# Mutating a nanobody against a bacterial toxin

The target is the cytotoxic translational repressor of a bacterial toxin-antitoxin stability system.

Target sequence: MSYEVKIKKKVARRLKKLPVNVQKLLFLLIEDLKADGPIQKSWSNFSPLGDDIFHCHLNYRYVACWTHRQGEIEIEVYYVGSREKAPY

Starting nanobody, numbered sequentially: EVQLVESGGGVVQPGGSLRLSCAASGFTLSDFIMYWYRQAAGIERELIAAISAPGSIIYVDSVKGRFTISRDNSENTMYLQMNSLRAEDTGLYYCARWLGPDDPYPPDGEELLSWGQGTLVTVSS

The two are predicted to dock like this:
Amino acid sequence: MSYEVKIKKKVARRLKKLPVNVQKLLFLLIEDLKADGPIQKSWSNFSPLGDDIFHCHLNYRYVACWTHRQGEIEIEVYYVGSREKAPY
Amino acid sequence: EVQLVESGGGVVQPGGSLRLSCAASGFTLSDFIMYWYRQAAGIERELIAAISAPGSIIYVDSVKGRFTISRDNSENTMYLQMNSLRAEDTGLYYCARWLGPDDPYPPDGEELLSWGQGTLVTVSS
């Protein structure tokens, strides 16, 4: 099964301001999300944050957060940024 | 015990090719995100390529189209085929493994990657 991944407009506007390696790691994660869905156990510190809400670490400083409602094909990345300022 | 051993570095002329190997032991390579980094003199290590556990691949723009990451799961080995080499590709090349979901999280400021010893690539005429 394949999924569709959207990036929230706020996150998309900030992408080019992230370090280049973080941008590449995010793109790697997005390809995995498209192929395998919202459960990404191979990604560091992957865990659910609540109902339909998930996160993982991209590196020691940066995290990504996404949503997926059960039964839907759409996944939305709503945060990519520092671990310190993450919305959890 | 997790070990990564890089090999295949050497001296090559501009435009030449090299194939780097990263032999892994102590874990199944295809269960982890695996990375290639390089370090030129006077610069911090930079990510150049990565392959995720299911097999998704990324390259940084400076090597895209010239370098190819691959792995052979039966040999528990990752490769970096480097073509059209340039002087700016000179450096020490490392493979690395990301910490798995069950690994202890390191203290603040510590790298989340396990590294090999590196293999030297020198591109010169």

All structures and binding outcomes here are computed rather than measured.

## 1. Mutant S52M, P54N

Problem: In the binder's CDR2 loop, S52 touches target L28 and hydrogen-bonds to target D32, while P54 rests against that same aspartate. What happens with S52M and P54N?

Solution: The mutant is predicted to bind far worse than the starting design, which remains the parent sequence. No reliable binding position emerges. Methionine cannot replace serine's hydrogen bond, though either mutation could be responsible.

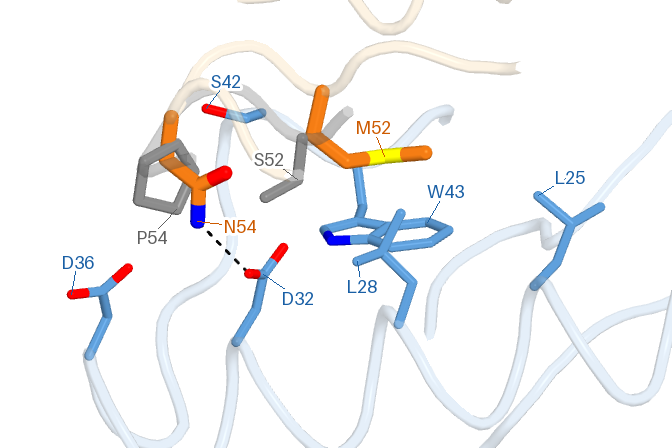
S52M and P54N near target L28, D32 and D36, with old side chains gray, new ones orange and target residues blue. These views use one predicted model apiece and draw its polar contacts as dashes; the text counts only contacts that most of the models share.

## 2. Mutant S52V

Problem: S52V alone puts a small hydrophobic residue in place of the CDR2 serine that meets target L28 and D32. How does it compare?

Solution: Much weaker binding is predicted, and the nanobody cannot be placed with confidence. Valine is branched and has no hydroxyl, suggesting that this spot needs a compact hydrogen-bond donor for the aspartate.

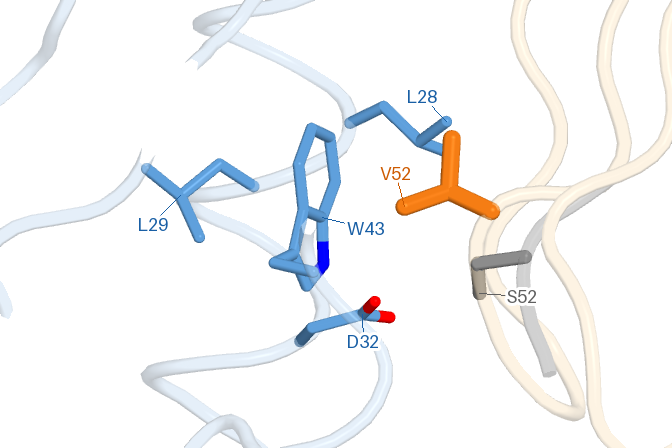
S52V laid onto the parent's pose, near target L28, D32 and W43.

## 3. Mutant I33L, L112I

Problem: Binder I33 in CDR1 lies against target W43, and L112 in CDR3 against target N59 and Y60. What follows from the isomer swaps I33L and L112I?

Solution: They are expected to hurt greatly. The modelled complex is too uncertain to show new contacts. Both swaps keep size and hydrophobic character, so branching probably matters at one or both sites.

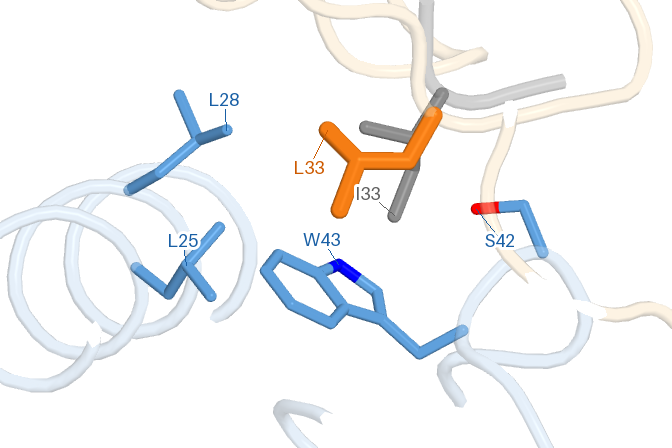
I33L beside target L25, L28, S42 and W43.

## 4. Mutant I58F, D108L

Problem: Binder I58 in CDR2 sits against F27 and L28 on a target helix, whereas D108 in CDR3 has no lasting target contact. What do I58F and D108L do?

Solution: This pair is predicted to bind far more weakly, with no dependable arrangement on the target. The ring may crowd the helix, although replacing a CDR3 charge with leucine could also contribute.

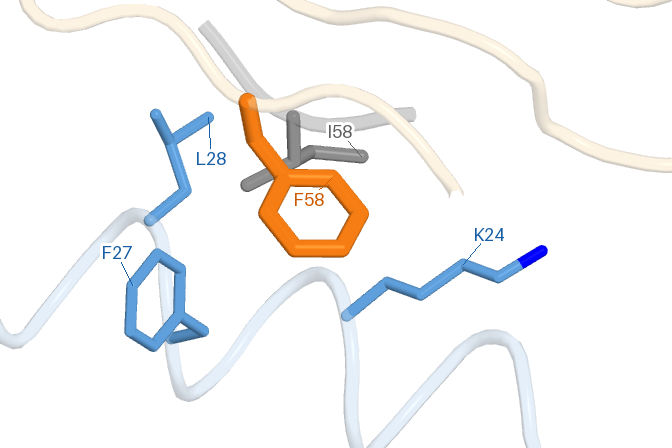
I58F beside target K24, F27 and L28.

## 5. Mutant I58F, P104D

Problem: I58F again replaces the isoleucine on target F27 and L28, now with P104D at a CDR3 proline lacking steady target contact. Does the new pairing matter?

Solution: Predicted binding is again far worse than for the parent sequence, and the placement is unreliable. The shared phenylalanine is the natural suspect, but it is never tested alone, and losing proline could loosen CDR3.

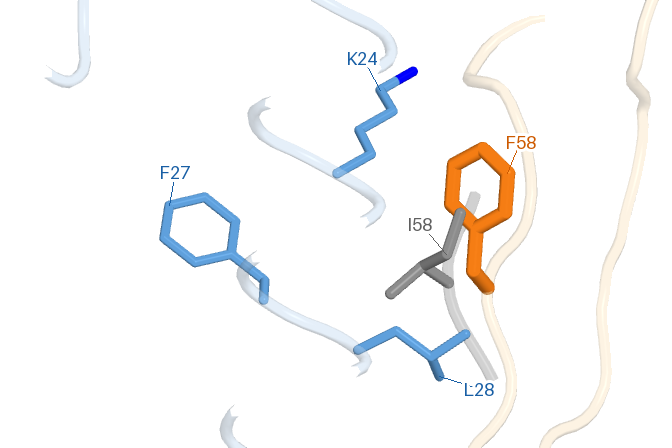
I58F in this pairing, with target K24, F27 and L28.

## 6. Mutant S56L, Y105R

Problem: In CDR2, S56 hydrogen-bonds to target D32. In CDR3, Y105 leans on target N45 and H57 and hydrogen-bonds to the histidine. How do S56L and Y105R fare?

Solution: Together they are expected to hurt badly. No trustworthy contacts can be read. Leucine lacks serine's hydroxyl and arginine lacks tyrosine's flat ring, and either loss might account for the result.

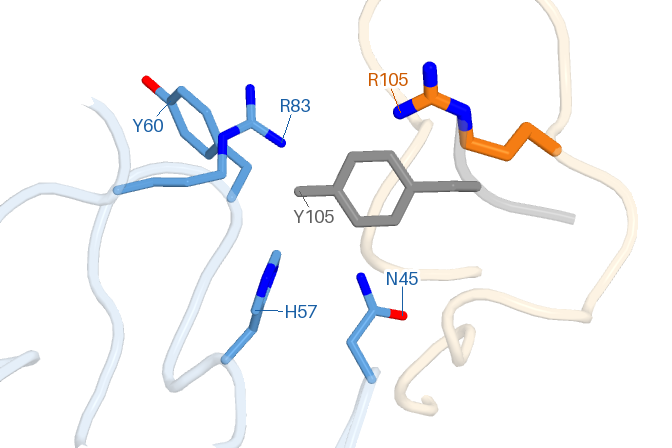
Y105R laid onto the parent's pose, near target N45, H57, Y60 and R83.

## 7. Mutant I58Y, Y105Q

Problem: I58Y adds a ring where CDR2 meets target F27 and L28, and Y105Q removes one where CDR3 meets target N45 and H57. What is the net effect?

Solution: The nanobody is predicted to bind much worse and finds no convincing position. This fits poor tolerance of bulk at binder position 58, a need for tyrosine at 105, or both.

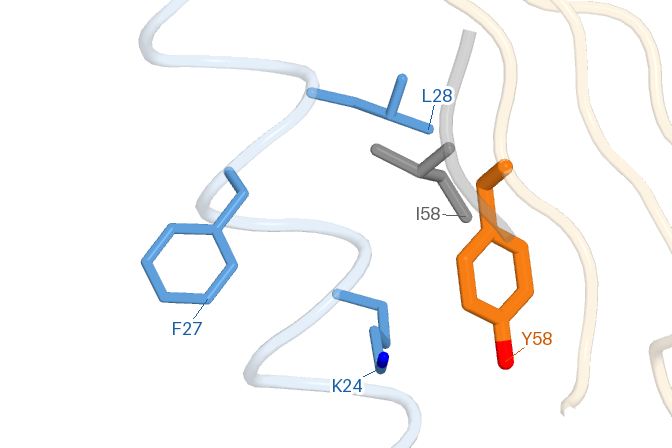
I58Y beside target K24, F27 and L28.

## 8. Mutant W98Q, E110G

Problem: In CDR3, W98 hydrogen-bonds to target S44 and lies across target S44, L58 and N59, while E110 grazes target Y60. What do W98Q and E110G do?

Solution: This mutant is predicted to bind better and becomes the parent sequence. Binder Q98 touches only target S44, and G110 still grazes target Y60, so added contacts do not explain the gain. A smaller polar side chain may suit this loop, or glycine may relax CDR3.

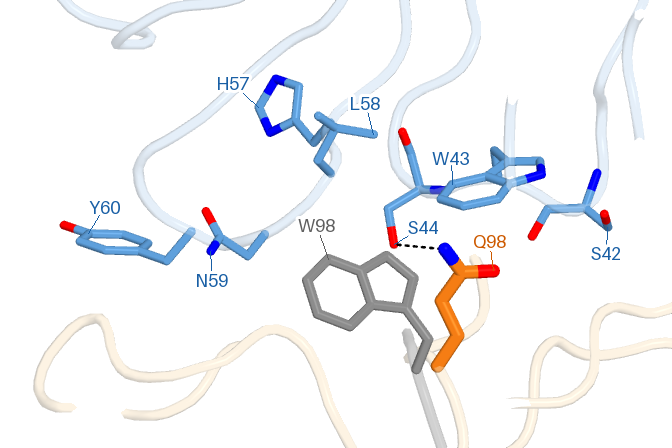
W98Q among target S44, L58, N59 and their neighbors.

## 9. Mutant I33Y, S52N

Problem: I33Y enlarges the CDR1 residue on target W43, while S52N puts an amide where CDR2 meets target L28 and D32. How does the pair compare with the new parent sequence?

Solution: Far weaker binding is expected, with no well-defined complex. Asparagine can donate hydrogen bonds but may be too large for serine's place, and tyrosine may crowd the target tryptophan.

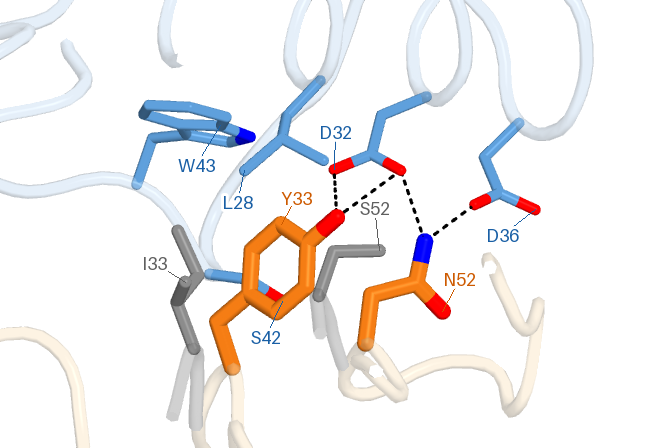
I33Y and S52N near target L28, D32, S42 and W43.

## 10. Mutant I33P

Problem: What happens when I33P alone replaces the CDR1 isoleucine resting on target W43?

Solution: The mutation is expected to hurt severely. Proline still touches that tryptophan, so the contacts offer no explanation. Its constrained backbone and different shape may disturb how CDR1 fits.

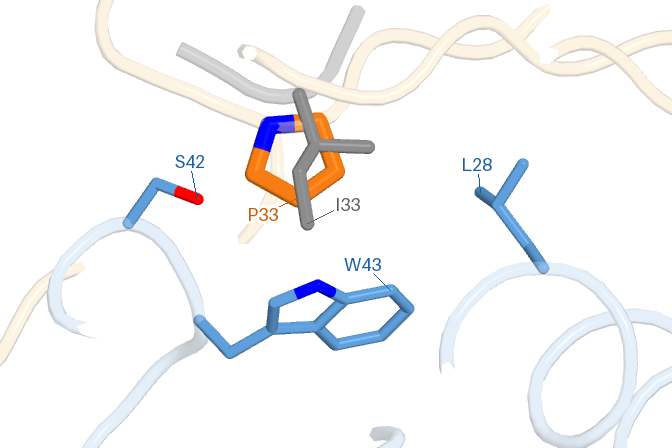
I33P beside target L28, S42 and W43.

## 11. Mutant S56Y, G110N

Problem: Binder S56 in CDR2 hydrogen-bonds to target D32, and G110 in CDR3 brushes target Y60. What comes of S56Y with G110N?

Solution: The mutant is predicted to bind more weakly. Binder Y56 trades the hydrogen bond for contact with target E31 and A35, while N110 stays marginal. Binder I33 and L112 gain target S42 and H57 respectively, but framework L47 leaves target N21. The bulky tyrosine may shift the whole nanobody, though its effect is not isolated.

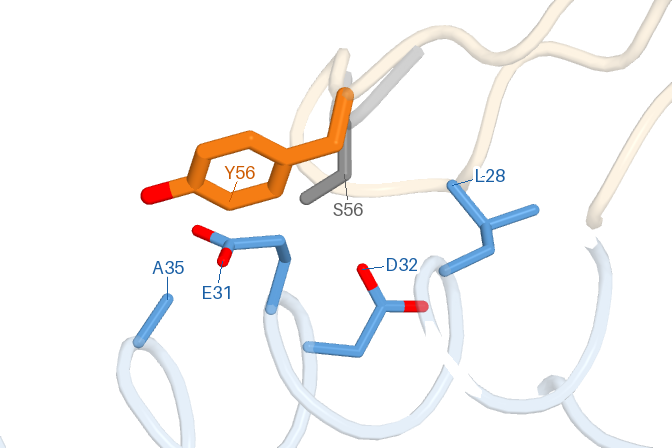
S56Y near target L28, E31, D32 and A35.

## 12. Mutant P54K, L112K

Problem: Binder P54 in CDR2 touches target D32, while L112 in CDR3 has no persistent contact in this parent sequence. What do the lysines of P54K and L112K bring?

Solution: Predicted binding is about the same, and the parent sequence is kept. Binder K54 touches target D32 and D36, forming a salt bridge with the latter, while K112 only skims target Y60. The charge attraction may be offset by the cost of ordering lysine and displacing its water.

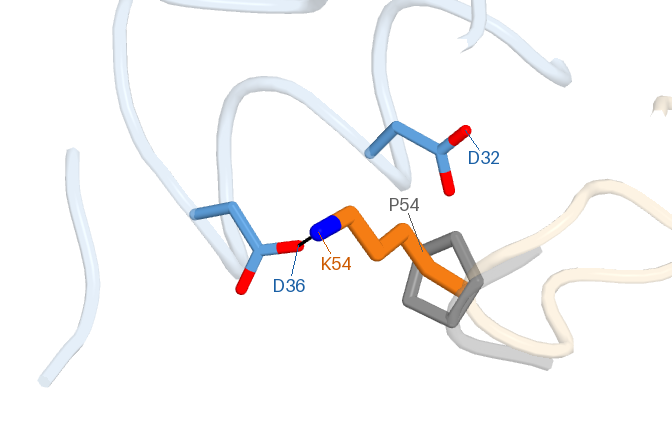
P54K beside target D32 and D36.

## 13. Mutant S52V

Problem: Binder S52 in CDR2 still touches target L28 and hydrogen-bonds to target D32. How does S52V behave now that CDR3 carries Q98 and G110?

Solution: Once more it is predicted to bind far worse, without a credible bound structure. The same result in both backgrounds suggests that serine's hydroxyl, small size or both are needed.

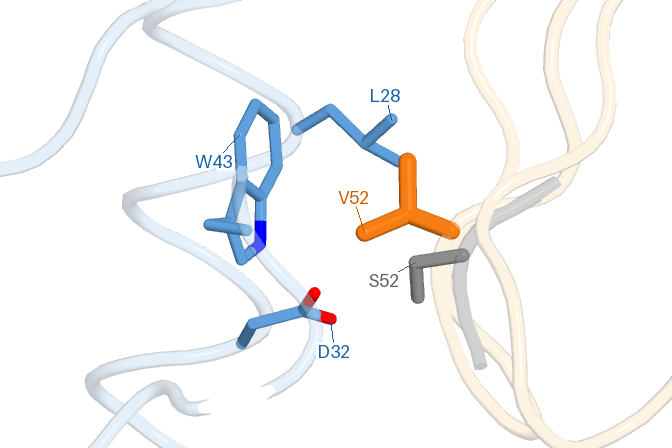
S52V laid onto the current parent's pose, near target L28, D32 and W43.

## 14. Mutant Q98F

Problem: Binder Q98 in CDR3 contacts target S44. What does returning to an aromatic residue with Q98F do?

Solution: It is expected to hurt. Phenylalanine reaches target S44, L58 and N59, as tryptophan did, so wider contact is not enough. This single mutation supports a preference for a flexible polar side chain over a ring beside the target serine.

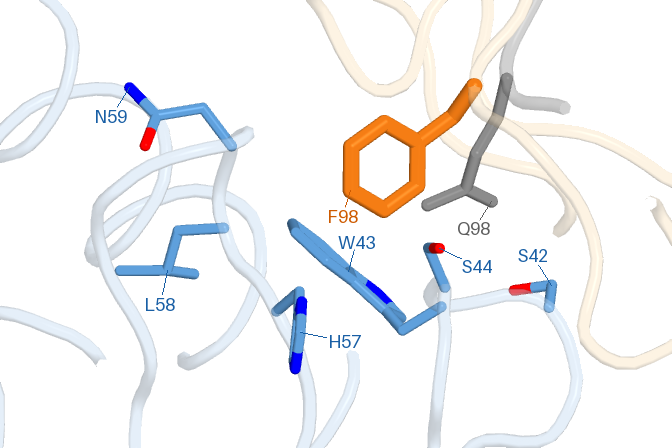
Q98F among target S44, L58, N59 and their neighbors.

## 15. Mutant P54S, I58V

Problem: In CDR2, P54 rests on target D32 and I58 on target L28. How do P54S and I58V change things?

Solution: The mutant is predicted to bind more tightly and becomes the parent sequence. Binder S54 hydrogen-bonds to target D32 and D36, V58 touches target K24 and L28, and Q98 gains a hydrogen bond to the backbone of target S42. A hydroxyl plausibly suits the acidic patch, and valine may let the helix sit closer, but their contributions cannot be separated.

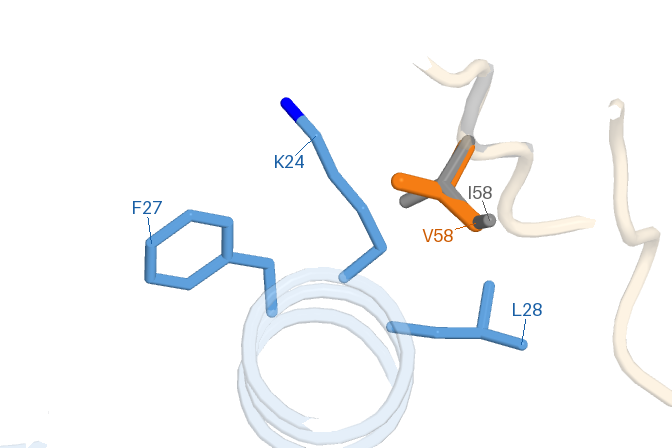
I58V beside target K24, F27 and L28.

## 16. Mutant P101A

Problem: Binder P101 in CDR3 makes no consistent target contact. What effect does P101A have?

Solution: The mutation is expected to help and is carried forward. Binder A101 forms backbone-to-backbone hydrogen bonds with target K41 and W43 and nestles against target K41 and F46. Alanine has the backbone NH that proline lacks, which probably helps the loops pair.

Elsewhere, binder S54 adds packing and a backbone hydrogen bond with target D32 but loses its bond to target D36. Binder S56 exchanges its bond to target D32 for contact with target E31, and framework D61 loses its salt bridge to target K24.

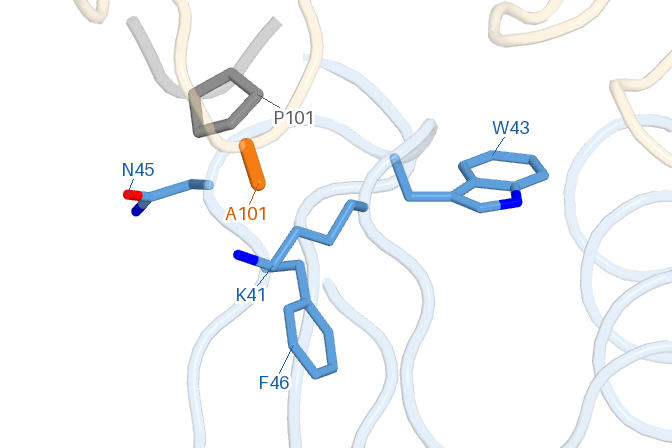
P101A near target K41, W43, N45 and F46, with the old binder laid onto the new pose.

## What this target wants from a binder

The best design overall is mutant 16, carrying P54S, I58V, W98Q, P101A and E110G. It is predicted to bind far better than the start, with a confidently modelled interface.

Final sequence: EVQLVESGGGVVQPGGSLRLSCAASGFTLSDFIMYWYRQAAGIERELIAAISASGSIVYVDSVKGRFTISRDNSENTMYLQMNSLRAEDTGLYYCARQLGADDPYPPDGGELLSWGQGTLVTVSS

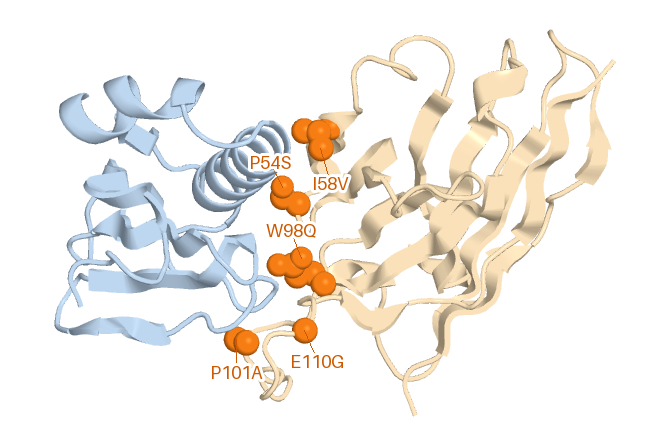
The final complex, with the target pale blue, the binder pale orange and side chains that differ from the start as orange spheres.

Along the target helix bearing L28 and D32, the predictions favor small CDR2 side chains. Serine at 52 has the clearest support, while serine at 54 and valine at 58 are favored as a pair. The hydroxyls bond to target D32, and the valine covers target K24, F27 and L28. In CDR1, isoleucine at 33 is preferred against target W43.

In CDR3, the predictions favor polar glutamine at 98, bonded to target S44, and alanine at 101, whose backbone joins that of binder L99 in pairing with the target's K41–S44 loop. Binder Y105 remains, hydrogen-bonding to target H57 and R83, as does L112 against target S44, N59 and Y60, though neither is mutated alone.

The predictions disfavor valine at binder position 52, proline at 33 or 101, and phenylalanine at 98. Rings at 58 and larger residues at 52 or 56 also look worth avoiding, although that evidence comes only from paired mutations.